# Reshaping a nanobody interface with adenylyl-sulfate kinase

The target is an adenylyl-sulfate kinase from the bacterial candidate phyla, an enzyme of sulfate activation. The modelled binding site spans a helix near its C-terminus, the neighbouring strands and the loops around them. The binder is a 112-residue nanobody. None of these designs has been made or assayed, and all structures and binding effects are predictions.

Target sequence: MHKKTVIWITGLPGTGKTTLAKKVFSLIRLKVPAVFIDGDAVRKMTGNDLGYSVKDRIKNAYRISRLCKLLSDQGLVVVCATVSLFKEIHTWNRRNMPGLFEVFIDTPAHILHQRDRKKLYTKSKAGKITDLVGIHQSYDVPRDPHLIISNSQEKKNLLKRAQLIVESLRL

Starting nanobody: EVQLVESGGGLVQAGGSLRLSCVASGIDISRHALAWYRQPPGNERDWVATISRTITLEADSVKGRFTVSRDNAKNTLYLQMNSLEPEDTATYYCWDSRHRIWGQGTLVTVSS

Predicted starting complex, target first:
């Protein structure tokens, strides 16, 4: 209630972060007032004015972080799914959102290619995408996140992973 | 002040077993997500297992061999390690998700 809680679920593209975050949100909204934010929704909300360059991704990441803070400062529990793998963003979040709960989805590259959700890795190999984080752009892994979720295995663990996150919170 | 103190490490032959302990003070572990990590010599720290109130998860590399558990009355987290392999050689660390606090680590050496 007074924790100003932001559950920040981050990982490389195609790691299933939105799917996990939606499951977490579905569990949390049964207990407390909550909202769900993802990076694509923020891009649409701001008029799709940013591209996918590193500079634009950082700018968009700050927009996401500031929106999470704005909402959580008003007592909503915020569940956020985003790539936003930049050290400066991780630092800003930790300094400015005292109720931050940072979750990193750690998925090996070979699993990402095997699953190829949204066809991102196939399109990258065909040259149709030239700005994919993890292939064309470097990224920063969060240092000592509150929780690491290994997503190298079976999707039947989705509920179990979401429940683990919820049980780790102070709600 | 929150503290985590690991113990139970040592030298064991391949195929053997060890039980690691992490005694917590300054927190009630029944209300926290706690984890084991390990750092093999010359390598990065790797996640091993996590436990919350009702959920346990283990890394694929240790699934079926390692079991995380806790004793709430003793405020202690455990890692039961069976069928140990030389690749399990590492310093093992306890981690509290809520406070983002590491223990000092306990060394496990698995010899062939």
């Amino acid at each position: 209630m007074h924790k100003k809680t932001v559950i920040w679920i981050t990982g490389l593209p195609g790691t299933g972060k939105t799917t996990l975050a939606k499951k977490v949100f579905s569990l949390i909204r049964l207990k407390v007032p909550a909202v769900f934010i993802d990076g694509d929704a923020v891009r649409k909300m701001t008029g799709n004015d940013l591209g996918y360059s590193v500079k634009d991704r950082i700018k968009n990441a700050y927009r996401i972080s500031r929106l999470c803070k704005l909402l959580s400062d008003q007592g909503l529990v915020v569940v956020c799914a985003t790539v936003s793998l930049f050290k400066e963003i991780h630092t800003w979040n930790r300094r400015n959102m005292p109720g931050l709960f940072e979750v990193f989805i750690d998925t090996p590259a070979h699993i990402l290619h095997q699953r190829d959700r949204k066809k991102l890795y196939t399109k990258s190999k065909a040259g149709k995408i030239t700005d994919l984080v993890g292939i064309h752009q470097s990224y920063d892994v969060p240092r000592d996140p509150h929780l690491i979720i290994s997503n190298s295995q079976e999707k039947k663990n989705l509920l179990k992973r979401a429940q683990l996150i919820v049980e780790s919170l102070r709600l | 002040e929150v503290q985590l103190v690991e113990s139970g490490g040592g030298l064991v032959q391949a195929g053997g077993s060890l039980r690691l302990s992490c005694v917590a003070s300054g927190i009630d572990i029944s209300r926290h997500a706690l984890a084991w990590y390990r750092q093999p010599p010359g390598n990065e720290r790797d996640w091993v297992a996590t436990i919350s109130r009702t959920i346990t998860l283990e890394a694929d590399s240790v699934k079926g061999r390692f079991t995380v558990s806790r004793d709430n009355a003793k405020n202690t987290l455990y890692l039961q390690m069976n069928s140990l392999e030389p690749e399990d050689t590492a310093t093992y660390y306890c981690w509290d998700s809520r406070h983002r606090i590491w223990g000092q680590g306990t060394l496990v050496t698995v010899s062939s």

Residues are numbered sequentially along each chain, without an antibody numbering scheme. The nanobody's CDR2 lies along the target helix from Lys160 to Ser168, while CDR3 meets the target loop from Arg143 to His146 and reaches Arg170. Each mutant carries one replacement and is compared with the template, the best design so far, which is initially the starting nanobody.

## CDR3 and the target loop

The W95Y mutant is predicted to bind more weakly. The nanobody's Trp95 packs against target Asp144 and hydrogen bonds to the backbone of His146. Tyrosine instead bonds to the backbone of Asp144 and Pro145, and the packing is lost. The new bonds apparently do not make up for the broad indole ring and its contacts, so Trp95 stays.

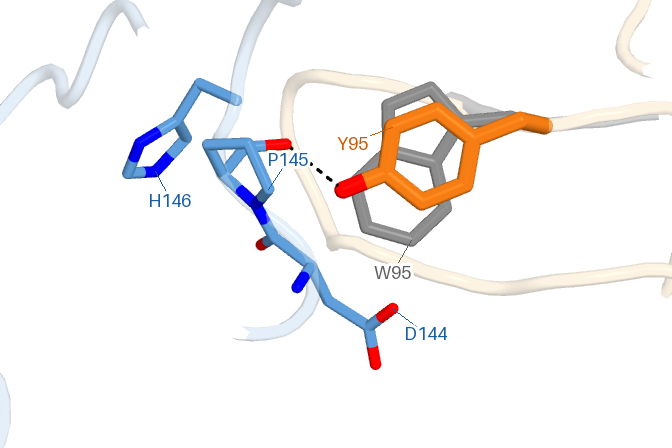
W95Y beside target Asp144, Pro145 and His146, with the old side chain in gray, the new one in orange and target residues in blue. Throughout, dashed lines are the polar contacts of just the one model drawn; some don't hold up in repeat predictions, and the text doesn't count them.

## CDR2 and the target helix

With T54H, predicted affinity decreases sharply. Thr54 packs against target Glu167 and hydrogen bonds to it through both backbone and side chain. With histidine, the complex has no reliable modelled arrangement. A small hydroxyl suits a carboxylate well, and the larger ring probably cannot reproduce its geometry. The template is unchanged.

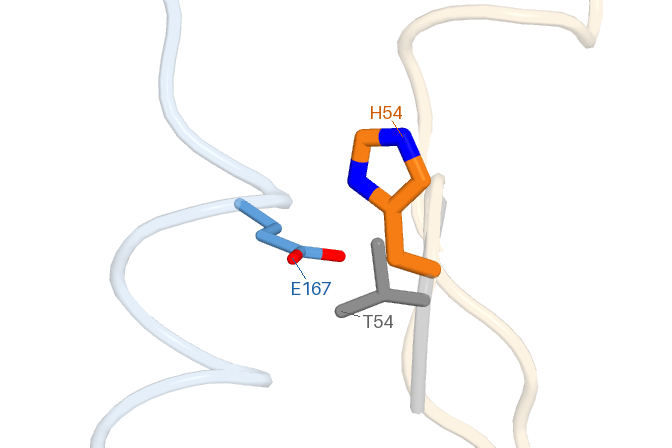
T54H next to target Glu167.

S52R brings a large predicted loss. The nanobody's Ser52 also hydrogen bonds to target Glu167, and the arginine mutant cannot be placed on the target with confidence. A positive charge might seem a natural partner for glutamate, but a long side chain may have no room where serine fits. Ser52 is kept.

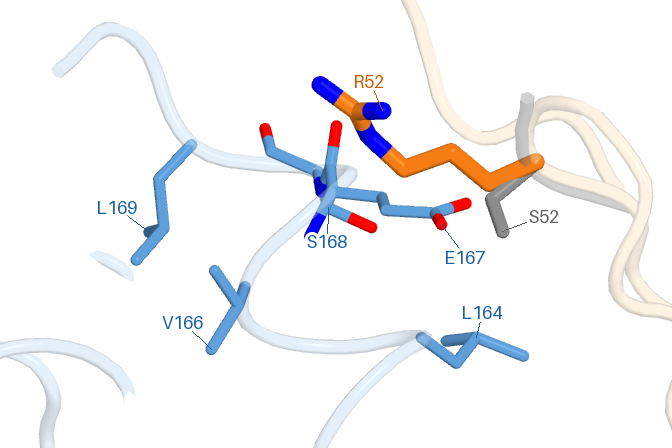
S52R laid onto the template's pose, near target Leu164, Glu167 and Ser168.

## CDR3 between the strands and Arg170

The S97R mutant is predicted to bind far worse and is set aside. Ser97 hydrogen bonds to the backbone of target His146, whereas arginine leaves the binding mode uncertain. It plausibly brings too much length and charge to a spot near the target's hydrophobic Phe101 and Leu147.

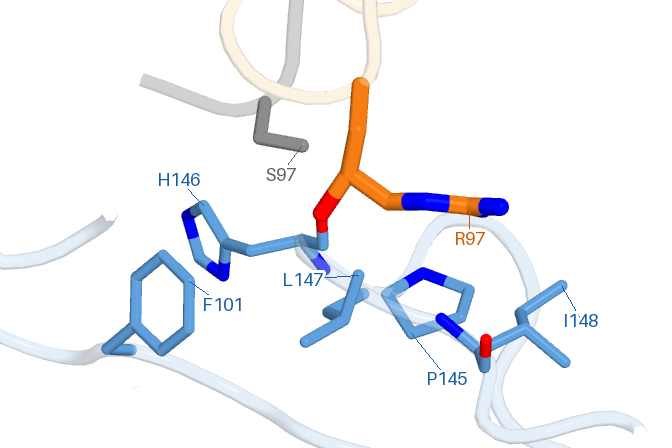
S97R with target Phe101, His146, Leu147 and Ile148.

The R98W mutant is predicted to bind more tightly. The nanobody's Arg98 packs against target Arg170, putting two positive charges close together. Tryptophan keeps that packing and adds contacts with target Phe101 and Leu169. The gain probably reflects both relief of repulsion and an aromatic surface that covers hydrophobic side chains, though this one replacement cannot separate the two. This mutant becomes the template, and Trp98 is carried forward.

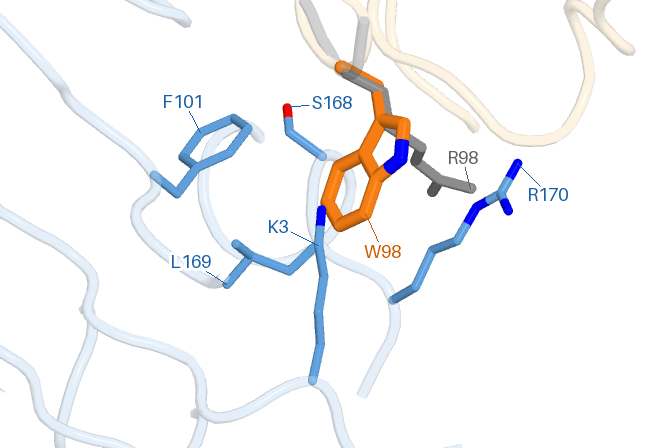
R98W with target Phe101, Leu169 and Arg170.

## Around Asp144 and Glu167

R100I is predicted to impair binding severely. The nanobody's Arg100 also sits near a like charge, target Arg94, but it hydrogen bonds to the backbone of Arg143 and Asp144 and packs against His146. Isoleucine cannot form those side-chain bonds, and no dependable complex emerges. The arginine, which is retained, seems to contribute more than its repulsion costs.

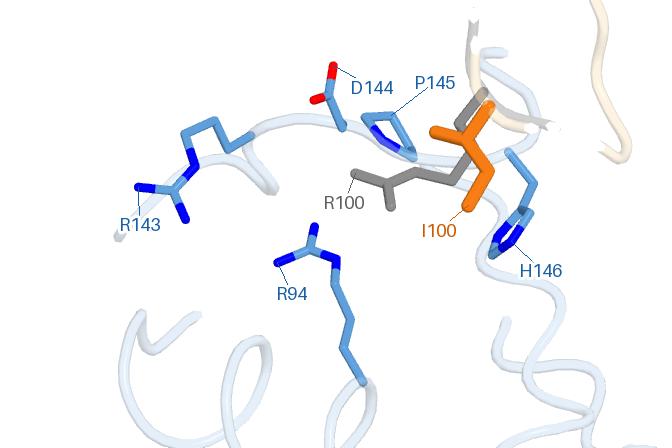
R100I among target Arg94, Arg143, Asp144 and His146.

For T54L, the predicted loss is large. Leucine preserves Thr54's backbone hydrogen bond and packing with target Glu167, but lacks the hydroxyl for the side-chain bond. A salt bridge between the nanobody's Arg53 and Glu167, present in the current template, also disappears. Together with the histidine result, this suggests that a small hydroxyl-bearing residue helps organize the contacts around the glutamate. Thr54 stays.

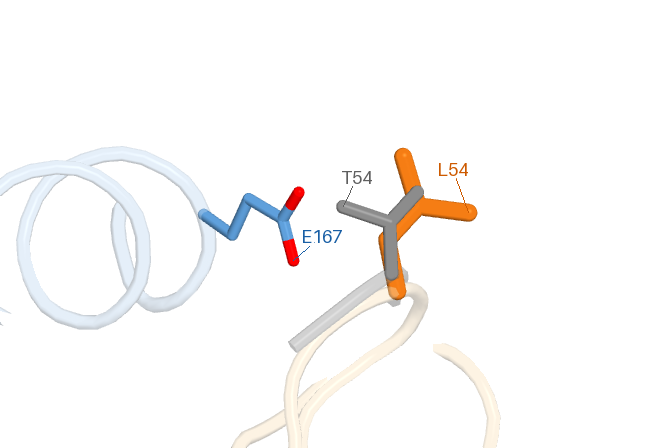
T54L beside target Glu167.

The R100Y mutant is predicted to bind much more weakly. Its placement on the target is uncertain, so no new contacts can be trusted. Tyrosine offers a ring and a hydrogen bond donor, but its rigid shape probably cannot reach the backbone of target Arg143 and Asp144 as arginine does. The template keeps Arg100.

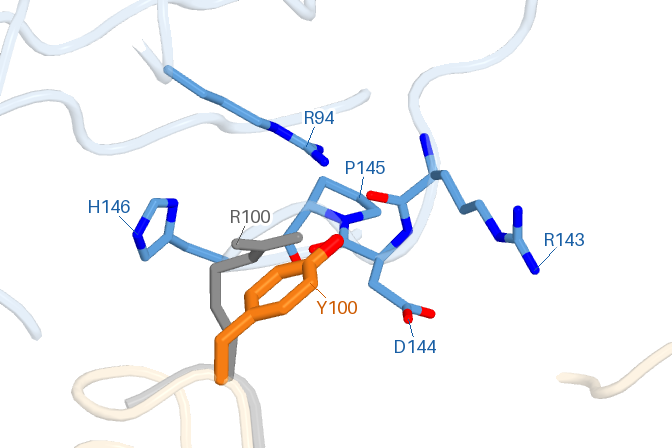
R100Y superimposed on the template's pose, near target Arg94, Arg143, Asp144 and His146.

Predicted affinity decreases steeply with S52L. In this template, Ser52 both hydrogen bonds to and packs against target Glu167, while the leucine mutant yields no convincing complex. Since neutral leucine fares as poorly as charged arginine, added bulk or the missing hydroxyl is a likelier cause than charge. The replacement is dropped.

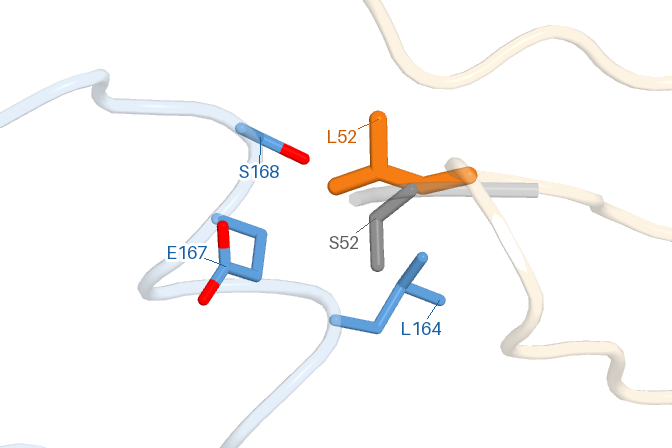
S52L with target Leu164, Glu167 and Ser168.

## CDR3 at Phe101 and the adjoining loop

S97R, now made alongside Trp98, is again predicted to bind far worse. Ser97 in this template only grazes target Phe101, His146, Leu147 and Ser168. Arginine nevertheless leaves the complex unresolved and is not adopted. Loose contact evidently does not guarantee room for a long, charged side chain.

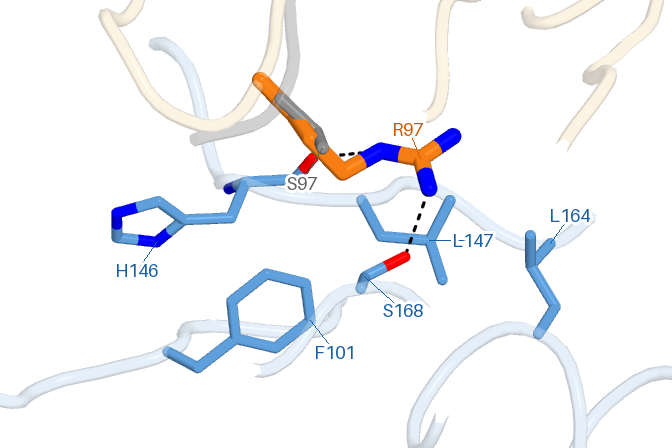
S97R surrounded by target Phe101, His146, Leu147, Leu164 and Ser168.

S97H gives a predicted loss. Histidine makes more local contact than serine, packing against target Phe101 and Leu147 and hydrogen bonding to the backbone of His146. Elsewhere, however, the nanobody's Tyr37 and Trp47 lose their packing against target Ile148 and Ser150, respectively, and its Thr56 loses a backbone bond to target Lys160. The ring may fit only by shifting the whole nanobody, and the template stays as it is.

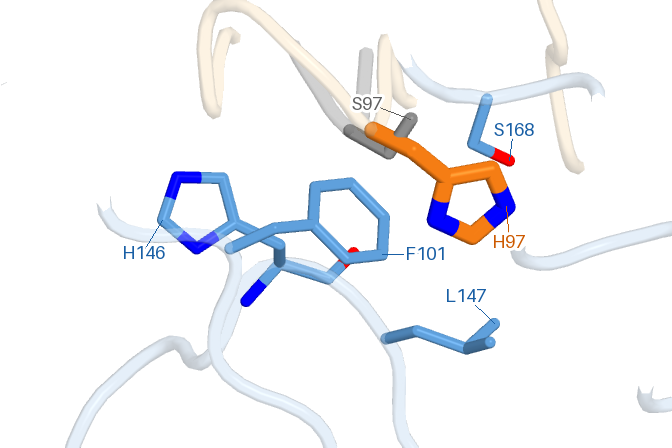
S97H with target Phe101, His146, Leu147 and Ser168.

The S97Q mutant is predicted to bind much worse and is discarded. Where serine makes only glancing contact, glutamine packs against target Phe101 and His146 and hydrogen bonds to Ser168. The nanobody's Leu57 gains contact with target Asn157 but loses Leu164. Its Arg53 also loses the salt bridge to target Glu167, and its Trp95 no longer packs against Asp144. As with histidine, local gains seem to come at the expense of the wider fit.

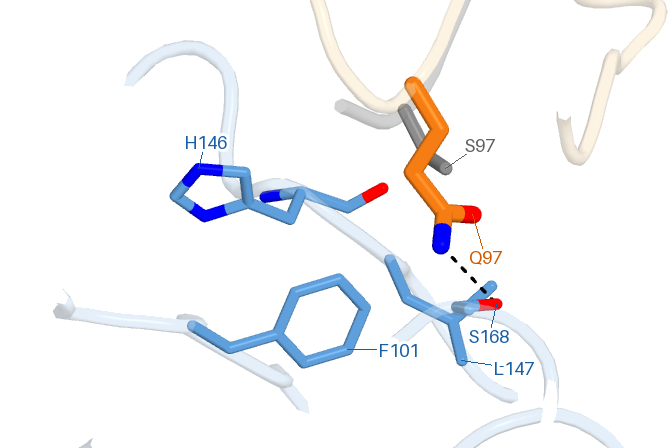
S97Q with target Phe101, His146, Leu147 and Ser168.

R100E is predicted to impair binding greatly. Reversing the charge could in principle attract target Arg94, yet the mutant has no trustworthy binding mode. Glutamate cannot donate arginine's hydrogen bonds to the target backbone, and it brings a negative charge near Asp144. Like isoleucine and tyrosine, it suggests that the template's Arg100 matters for its reach and hydrogen bonding, so the arginine remains.

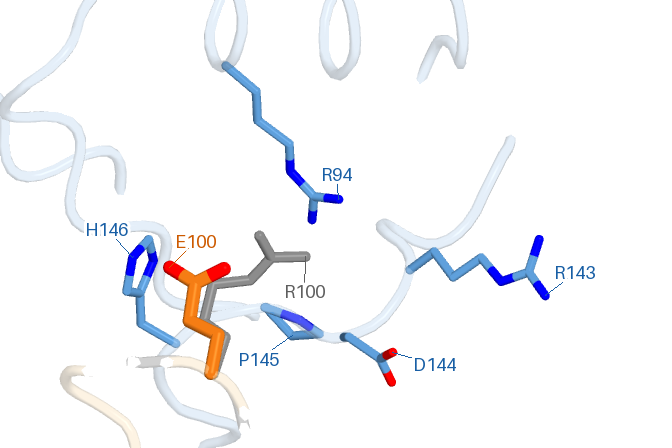
R100E laid onto the template's pose, near target Arg94, Arg143, Asp144 and His146.

With S97V, predicted affinity increases. Valine turns serine's light touch into packing against target Phe101, His146 and Leu147, and the nanobody's Trp47 gains contact with target Ile148. A compact hydrophobic side chain appears to fill the space without the disruption caused by the larger, polar arginine, histidine and glutamine. This mutant, carrying Val97 and Trp98, becomes the template.

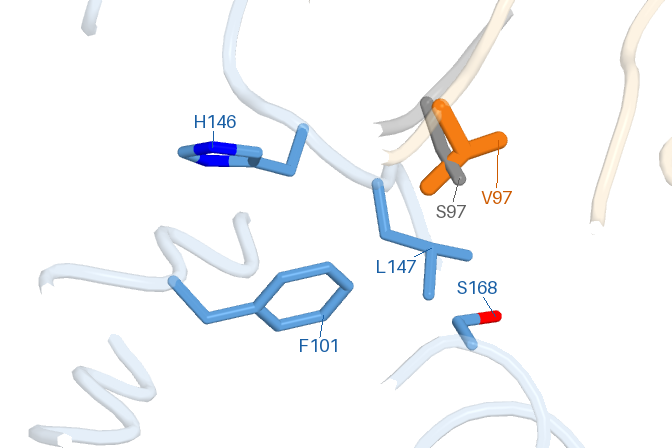
S97V with target Phe101, His146, Leu147 and Ser168.

## CDR2 along the helix face

The S52Y mutant suffers a large predicted loss. Ser52's hydrogen bond to target Glu167 gives way to a complex that cannot be modelled reliably. Tyrosine does have a hydroxyl, but carries it at the far end of a bulky ring. Alongside arginine and leucine, this points to a need for a small residue with its hydroxyl near the backbone. Ser52 is retained.

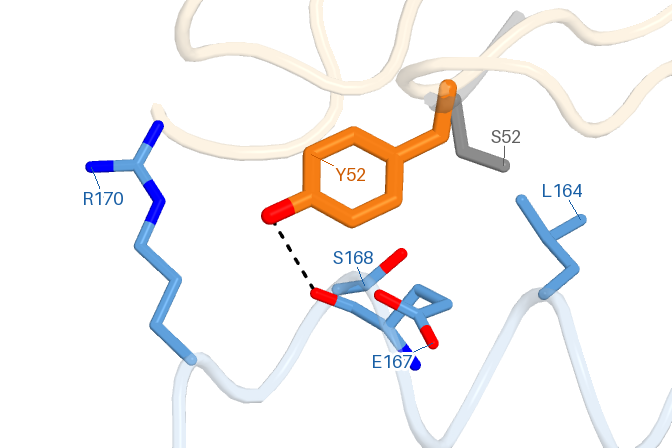
S52Y near target Leu164, Glu167, Ser168 and Arg170.

I55L leaves predicted affinity essentially unchanged. The nanobody's Ile55 packs against target Lys160, Gln163 and Leu164, and leucine keeps these contacts while adding Glu167. Meanwhile the nanobody's Leu57 loses its packing against target Lys160, Arg161 and Leu164. The changes may roughly cancel, and the template keeps isoleucine.

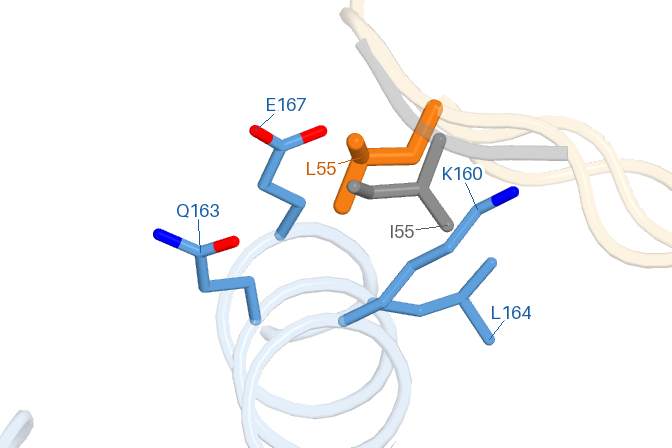
I55L against target Lys160, Gln163, Leu164 and Glu167.

## The whole interface

The best design carries R98W and S97V. It is predicted to bind far more tightly than the starting nanobody, and its interface is modelled with confidence.

Final nanobody: EVQLVESGGGLVQAGGSLRLSCVASGIDISRHALAWYRQPPGNERDWVATISRTITLEADSVKGRFTVSRDNAKNTLYLQMNSLEPEDTATYYCWDVWHRIWGQGTLVTVSS

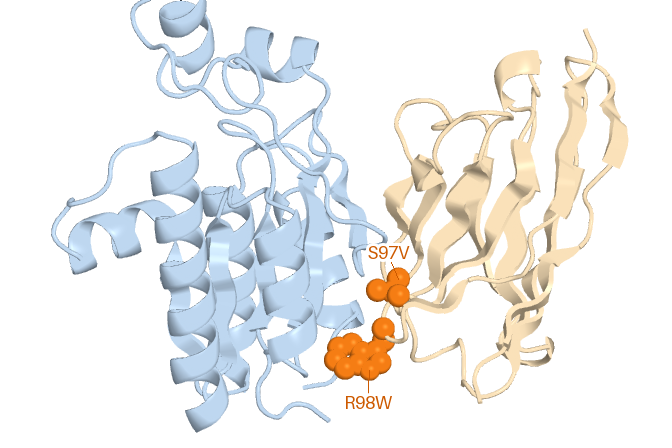
The final complex, with the target in pale blue, the nanobody in pale orange and the side chains that differ from the start as orange spheres.

On the helix, the predictions favor small hydroxyl-bearing residues at nanobody positions 52 and 54, which join Arg53 around target Glu167. Every larger replacement at either position is strongly disfavored. Nearby, Ile55 and Leu57 cover the target surface around Lys160 and Leu164, with leucine an about equal alternative at position 55. Framework Tyr37 and Trp47 pack against the target strand at Ile148, although neither has been varied here.

At the target loop around Asp144 and His146, the predictions favor tryptophan over tyrosine at position 95, and arginine at position 100 despite the nearby target Arg94. Around target Phe101, they favor hydrophobic packing matched to the space: a compact valine at position 97 and a broad, uncharged tryptophan at position 98.

The changes to avoid, according to these predictions, are crowding Glu167, placing large polar side chains at position 97, and removing a like charge without considering the hydrogen bonds it supplies. A new local contact is worth weighing against whatever the rest of the interface gives up.